# Side-chain changes in a minibinder against the Mini-circle protein

A phenylalanine near the end of a helix marked the binding site on the Mini-circle protein from Actinomycetota. A 65-residue minibinder was modelled against it and the surrounding surface. All structures and effects described here were computed, and none came from measurement.

Target sequence: MDPVLPDLDLDRRDEPRPDPDLRASLVAWLQHQRHEFQRKWRDLSPEQLAEWSIPPVELSVLGLVRHMQQMEHAYLSWGLGGGDRVEAYGDDDYAGGSAETAGEDLRLYLDEVARADAAIESTPTLETVGRGHGDPLGHTLIKMIDEYALHSGQAHMLRFAALGTLER

Starting binder sequence: MTEKEIMQELMQVALKYGVNPARFPRYLEDNEFELLESGLFEDKDGNVYSPLEVVEAFMEFEAKQ

Backbone model:
């Protein structure tokens, strides 16, 4: 039992099926992208999560988790829902994490995803502008899908290097 | 070199040549690349590659898309 890492279902999932309801499709793709990103944490120790595994690039899987926590907050939780904008890490999202902070960083990310989902649920239409950022929900969902596609790829490369294997 | 060091070299070469992070790992998985004891990589068809050759193969694949 590893109390540092959350207990997640990280098995591979199929891509969302086509859905004529555009909102449902965008939400399903966001959830798929989140799942794909989270799968890159599978079997990494706190040390491996925090490792800059492709030197001299100063990037770790954990840095990406911290970054995506701030993106979930900025674009969804706060961006749609309004209220107080909180930057958990500020400019230190990528660089600030360590093996010692990994458990808290993962927990903060997952808590933020839950708040982001609540904000999406409270936003009635794809045309509704966010109470924080003033952008339409539809635009914001596309932006987050795009962010996850890039950062999941980065996490995947970092994972291969951290584990020293191409096995999934 | 250890397996970890060889994998780091592959990823360093990939980043140096500007591979698309959203596509390169999937390419490696789809072609079932495997790190051999020799320090080279083998694809599902039995072709054998240095780290640079893996990246070149990816870039050639991408150019055909």
């Amino acid at each position: 039992m590893d109390p540092v890492l959350p207990d997640l279902d990280l098995d591979r999932r199929d891509e969302p099926r086509p859905d004529p309801d555009l909102r449902a499709s965008l939400v399903a793709w966001l959830q798929h992208q989140r799942h794909e990103f989270q799968r890159k944490w599978r079997d990494l120790s706190p040390e491996q999560l925090a490792e800059w595994s492709i030197p001299p690039v100063e990037l770790s899987v954990l840095g990406l988790v911290r970054h995506m926590q701030q993106m979930e907050h900025a674009y969804l939780s706060w961006g749609l829902g309004g209220g107080d904008r909180v930057e958990a890490y500020g400019d230190d999202d990528y660089a600030g994490g360590s093996a010692e902070t990994a458990g808290e960083d993962l927990r903060l990310y997952l808590d933020e995803v839950a708040r982001a989902d609540a904000a999406i649920e409270s936003t009635p239409t794809l045309e509704t502008v966010g109470r924080g950022h003033g952008d339409p929900l539809g635009h914001t969902l596309i932006k987050m899908i795009d962010e996850y596609a890039l950062h999941s790829g980065q996490a995947h490369m970092l994972r291969f290097a951290a584990l020293g294997t191409l096995e999934r | 070199m250890t397996e970890k060091e060889i994998m780091q070299e592959l990823m360093q070469v990939a980043l140096k040549y500007g591979v698309n992070p959203a596509r390169f790992p999937r390419y490696l998985e789809d072609n079932e690349f495997e790190l051999l004891e020799s320090g080279l990589f083998e694809d599902k068809d039995g072709n054998v590659y240095s780290p640079l050759e893996v990246v070149e193969a990816f870039m050639e694949f991408e150019a055909k898309q």

This phenylalanine, F160, formed a nonpolar patch with target M157 and I54, which the binder's first two helices covered. Each candidate was compared with its parent, the best design up to that point.

## M11L

Binder M11, in the first helix, rested on target I54, M157 and F160. As a result of M11L, predicted affinity was lost. No reliable binding pose emerged, possibly because branched leucine could not match the reach and flexibility of methionine. The parent was kept.

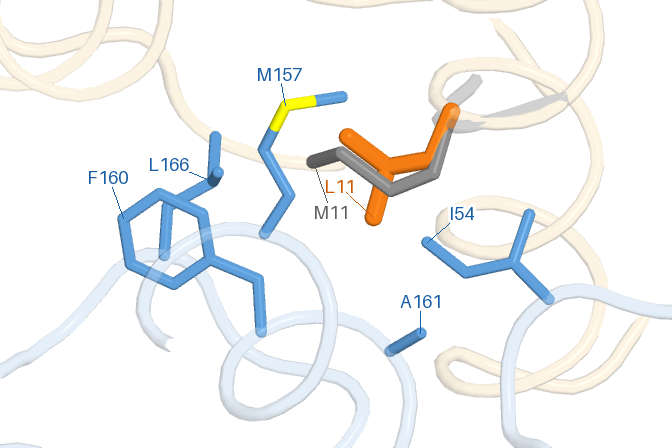
M11L is shown with target I54, M157 and F160, with the old side chain in gray, the new one in orange and target residues in blue. Here and below, any dashes link polar atoms that lie close in one sampled model; the text counts only contacts that most of the models share.

## E34D

Binder E34, in the first strand, only grazed target L166. E34D was expected to leave binding about as it was. Aspartate kept the charge and the marginal contact, so length appeared to matter little here. The change was not adopted.

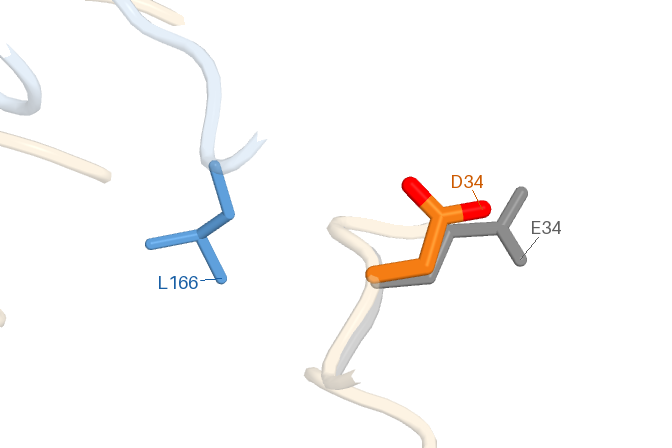
E34D is shown beside target L166.

## M7V

Binder M7, in the first helix, lay against target F160, G164, T165 and L166. With M7V introduced, the predicted verdict for binding was improvement. Valine gave up L166 but kept the other contacts, and its compact nonpolar side chain may have fitted more easily against the target loop. This candidate became the parent.

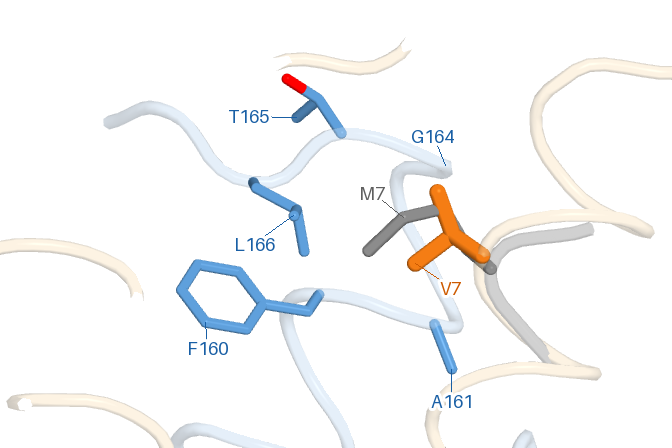
M7V is shown with target F160, G164, T165 and L166.

## P25K

Binder P25, in the second helix, sat against target H156 and M157. With P25K in place, the binder was predicted to bind far worse, and the change was dropped. The candidate could not be placed with confidence. A long, charged side chain was probably ill suited to this close, largely nonpolar contact.

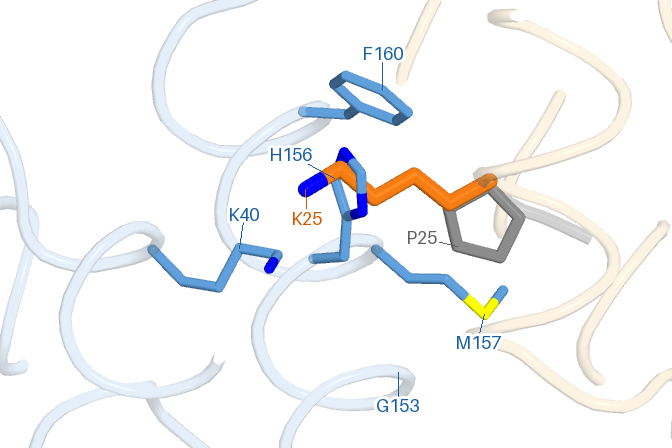
P25K, laid onto the parent's pose, is shown with target K40, G153, H156, M157 and F160.

## M11L and P25A

Binder M11 touched target I54, M157 and F160, while P25 touched H156 and M157. As a result of M11L and P25A together, much predicted affinity was lost, and neither was kept. The modelled arrangement was uncertain. M11L had been unfavorable in an earlier parent and losing the proline ring may have added to the cost, but their shares could not be separated.

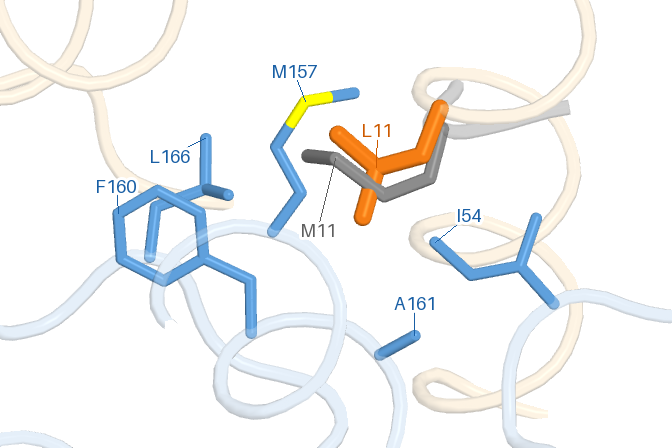
M11L, from the paired change, is shown with target I54, M157 and F160.

## P25N

P25N put a polar amide in place of the binder proline that met target H156 and M157. It was expected to weaken binding greatly and was rejected. Asparagine still touched H156 and hydrogen-bonded to the target G153 backbone, but it left M157, and binder E29 lost its hold on H156. The new bond apparently could not replace the ring's nonpolar fit and rigidity.

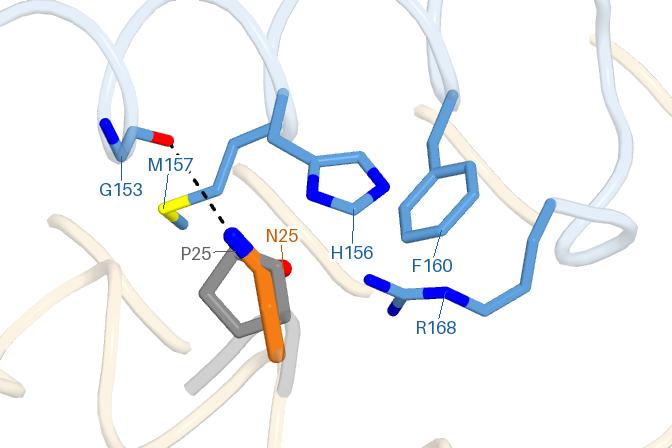
P25N is shown with target G153, H156 and M157.

## M11W

M11W placed a large aromatic ring where binder methionine had met target I54, M157 and F160. The computed verdict was severe impairment, so methionine stayed. No dependable pose was found. Taken with M11L, this suggested that the patch required a slender, flexible side chain and that hydrophobicity alone was insufficient.

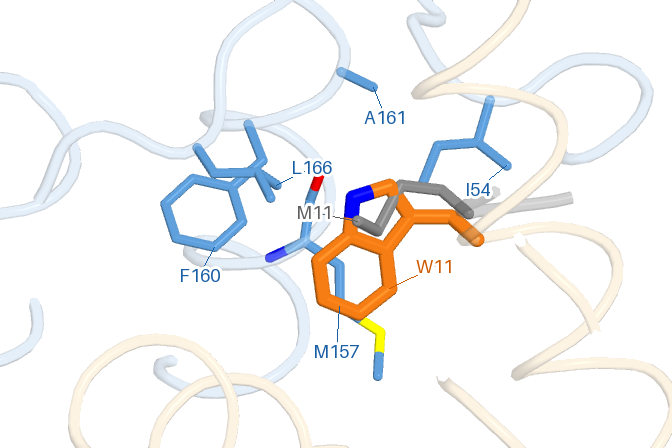
M11W is shown with target I54, M157 and F160.

## A22T and L35V

Binder A22, in a loop, lightly brushed target A149 and G153, while L35, in the first strand, had no lasting target contact. With A22T and L35V in place, the binder was predicted to bind better, and both were carried forward.

T22 hydrogen-bonded to the target A149 backbone, and V35 just reached target G164. Binder P25 and E29 gained contact with F160, while V7 lost T165. The new bond plausibly anchored the loop, but neither change was tested alone.

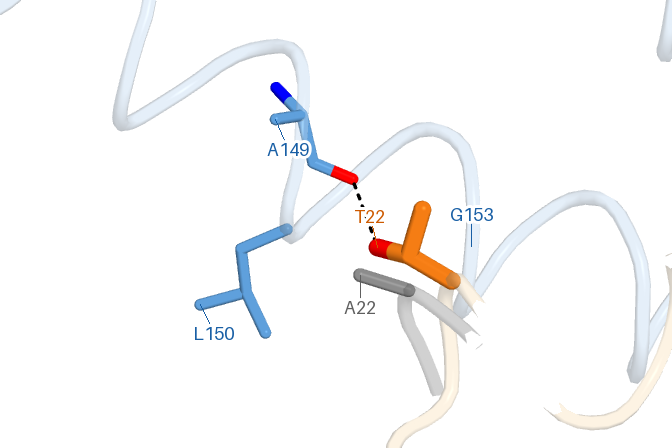
A22T is shown with target A149, L150 and G153.

## P25V

In the new parent, binder P25 lay against target H156, M157 and F160. As a result of P25V, modelled affinity fell, and proline was retained. Valine met the same residues, but neighboring contacts shifted, with binder L28 losing target L166 and E29 losing F160. Compact nonpolar packing may explain why valine cost less than lysine or asparagine had, although it lacked proline's backbone constraint.

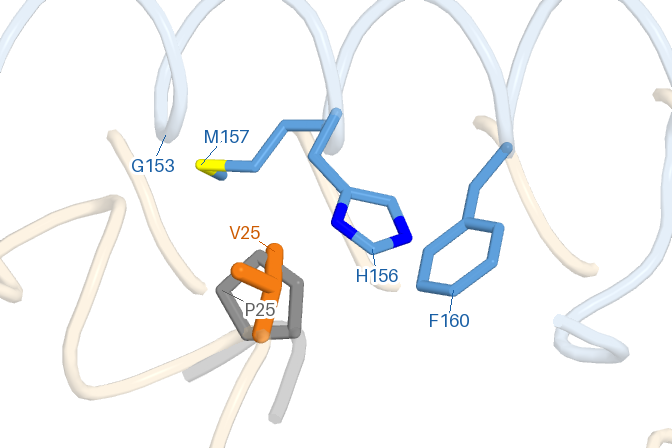
P25V is shown with target H156, M157 and F160.

## A14F

Binder A14, in the first helix, made only glancing contact with target M157. A14F was expected to weaken binding sharply and was discarded. The ring settled on M157, but binder P21 lost target G153 and Q154, and T22 lost its bond to A149. The added bulk seemed to lever the binder's loop away from the target helix.

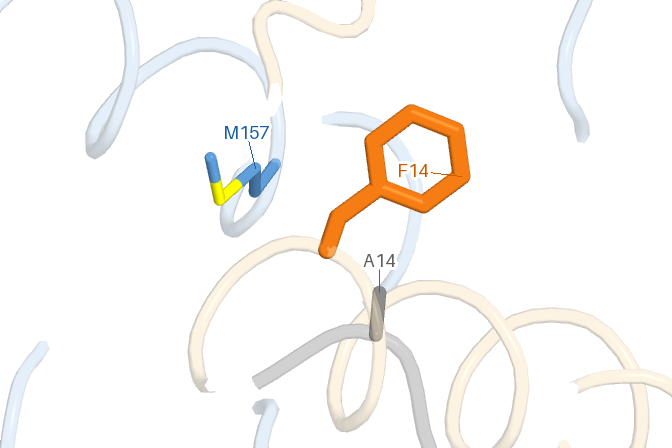
A14F is shown beside target M157.

## K4E

Binder K4, early in the first helix, formed a salt bridge with target E51 and a hydrogen bond to the A162 backbone. With K4E introduced, the predicted verdict was impairment, and lysine was kept. Glutamate lost both interactions and lay against target G164 instead. The likely cause was that a carboxylate could neither pair with E51 nor donate a hydrogen bond to a backbone carbonyl.

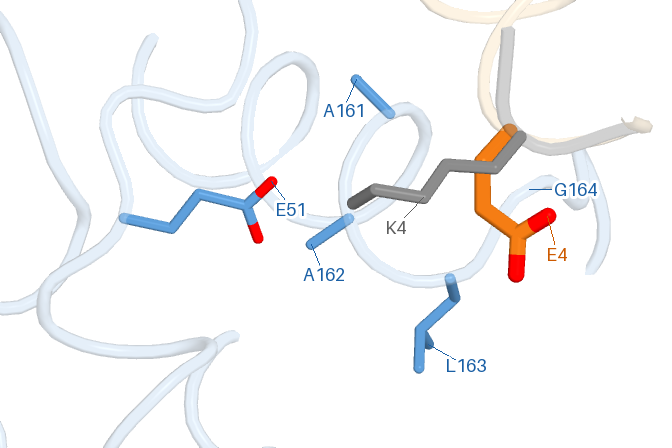
K4E is shown with target E51, A162 and G164.

## A14G

A14G removed the binder methyl group that skimmed target M157. With this change in place, predicted binding was about the same, and the parent stood. Glycine made no persistent target contact, while binder F24 met M157 amid other shifts. Position 14 thus appeared to contribute little directly, tolerating a smaller residue far better than a bulky one.

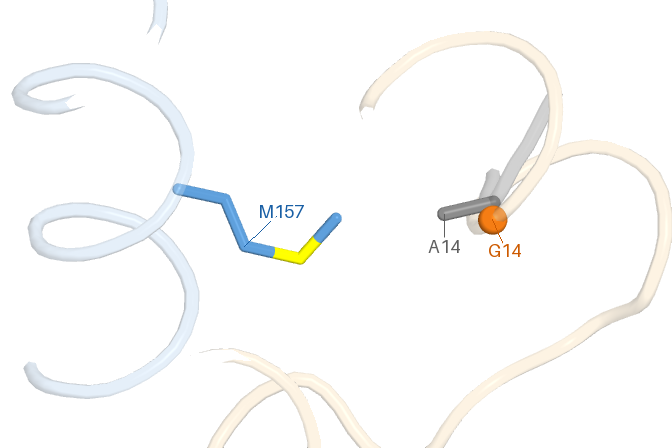
A14G is shown beside target M157.

## Y17K

Binder Y17, in the first helix, had no stable contact with the target. As a result of Y17K, predicted affinity was gained, and the candidate became the parent. Lysine also stayed clear of the target, although binder E29 gained a salt bridge with target R168. Contacts at position 17 did not explain the gain, which may have arisen indirectly through the binder's charge or conformation.

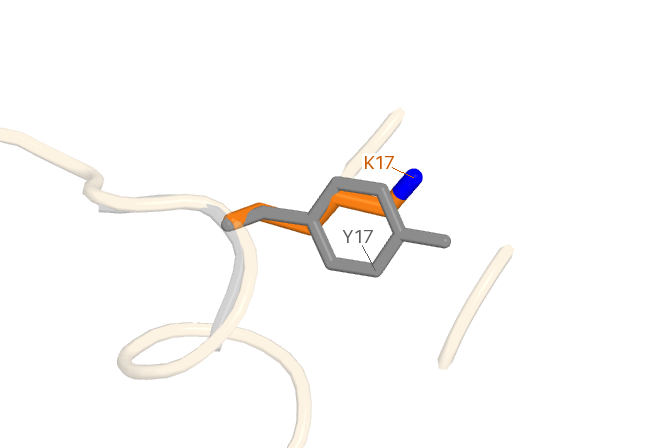
Y17K is shown with no target residue near enough to be drawn.

## V7M

Binder V7 now rested on target F160 and G164, and V7M restored the starting residue. The change was expected to weaken binding greatly, so valine stayed. Methionine also reached target A161, T165 and L166, but binder E29 lost a salt bridge with target R13. In agreement with M7V, the longer side chain may have disturbed the binder's seating despite touching more of the target.

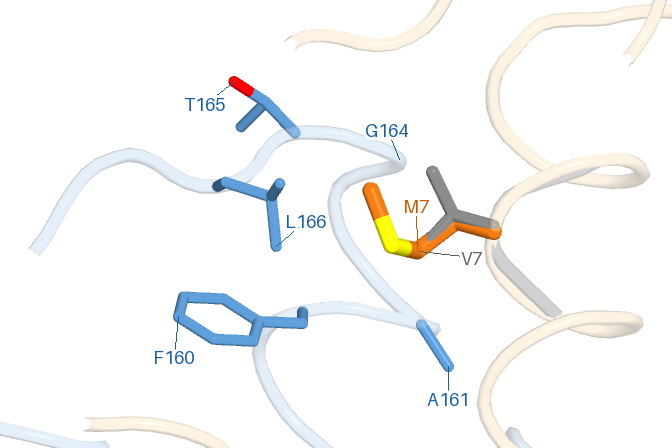
V7M is shown with target F160, A161, G164, T165 and L166.

## Q12E

Binder Q12, in the first helix, hydrogen-bonded to the backbone of target P55. For Q12E, the computed verdict was weaker binding, and the change was set aside. Glutamate scarcely reached target I54 and P55, and the salt bridge between binder E29 and target R13 disappeared. Proline's backbone offers only a carbonyl acceptor, so losing the glutamine amide donor probably accounted for the decline.

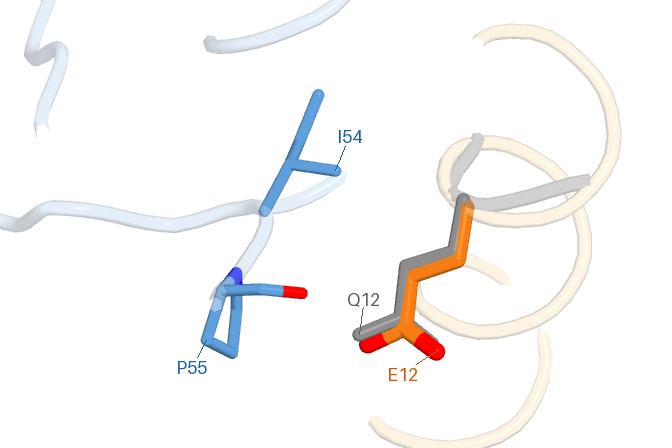
Q12E is shown with target I54 and P55.

## L10P

Binder L10, midway along the first helix, had only faint contact with target L166. With L10P in place, the binder was predicted to bind far worse, and leucine was retained. No convincing complex was obtained. Proline lacks the backbone hydrogen that a helix needs internally, and it probably distorted the segment carrying binder V7, M11 and Q12.

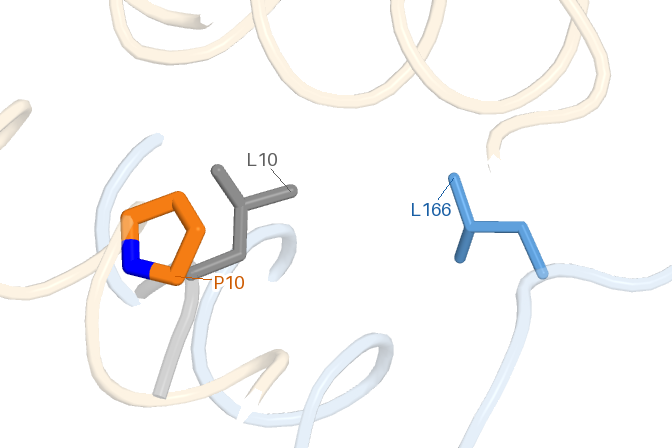
L10P is shown beside target L166.

## Q8K and E29H

Binder Q8, in the first helix, hydrogen-bonded to the target S53 backbone and touched P55. Binder E29, in the second, formed salt bridges with target R13 and R168, hydrogen-bonded to H156 and lay against F160. As a result of Q8K and E29H, predicted affinity was lost, and neither was adopted.

K8 kept P55 but lost the bond to S53. H29 still touched F160 and hydrogen-bonded to R168 and the L166 backbone, but both salt bridges and the H156 bond were gone. Removing a negative charge beside arginines was plausibly costly, although either change could have been responsible.

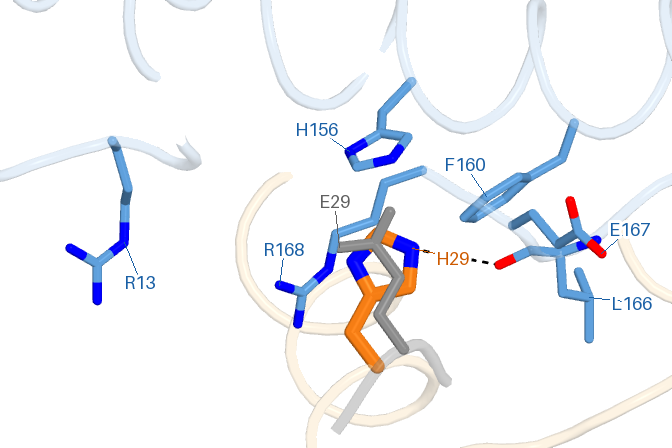
E29H is shown with target R13, H156, F160, L166 and R168.

## The design with M7V, Y17K, A22T and L35V

The best design overall carried M7V, Y17K, A22T and L35V. It was predicted to bind far better than the starting binder, and its interface was modelled with confidence.

Final binder sequence: MTEKEIVQELMQVALKKGVNPTRFPRYLEDNEFEVLESGLFEDKDGNVYSPLEVVEAFMEFEAKQ

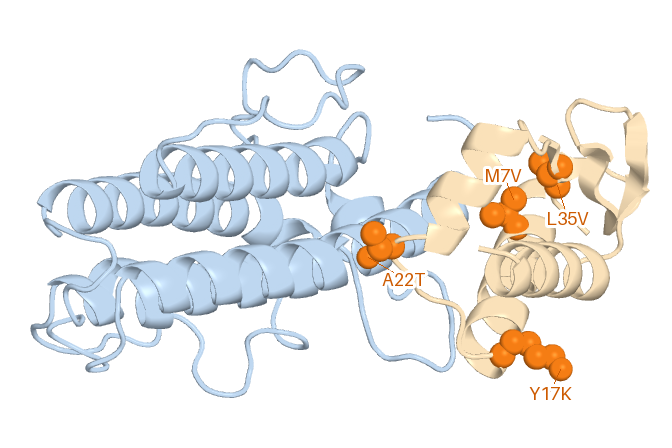
The final complex is shown with the target in pale blue, the binder in pale orange and the side chains changed from the start as orange spheres.

## What the predictions favored

The predictions favored closely fitted nonpolar side chains over target I54, M157 and F160: compact valine at binder position 7, flexible methionine at 11 and rigid proline at 25. Binder L15, P21, L28 and F41 extended the packing but were never varied.

Around that core, the favored polar residues complemented their target partners. Lysine at binder position 4 paired with E51, and glutamine at 12 donated a hydrogen bond to the P55 backbone. Glutamine at 8 and threonine at 22 bonded to the S53 and A149 backbones, and glutamate at 29 engaged R13, H156 and R168. Support for positions 8, 22 and 29, as for valine at 35, came only from paired changes. Away from the interface, lysine was preferred to tyrosine at 17.

The predictions argued against bulk at binder position 14, acidic residues at 4 or 12, proline in the middle of the first helix, and every tested replacement of M11 or P25. Larger side chains at 7 and 14 touched more of the target yet lowered predicted affinity, so the favored residues were those that fitted locally while leaving the surrounding polar contacts intact.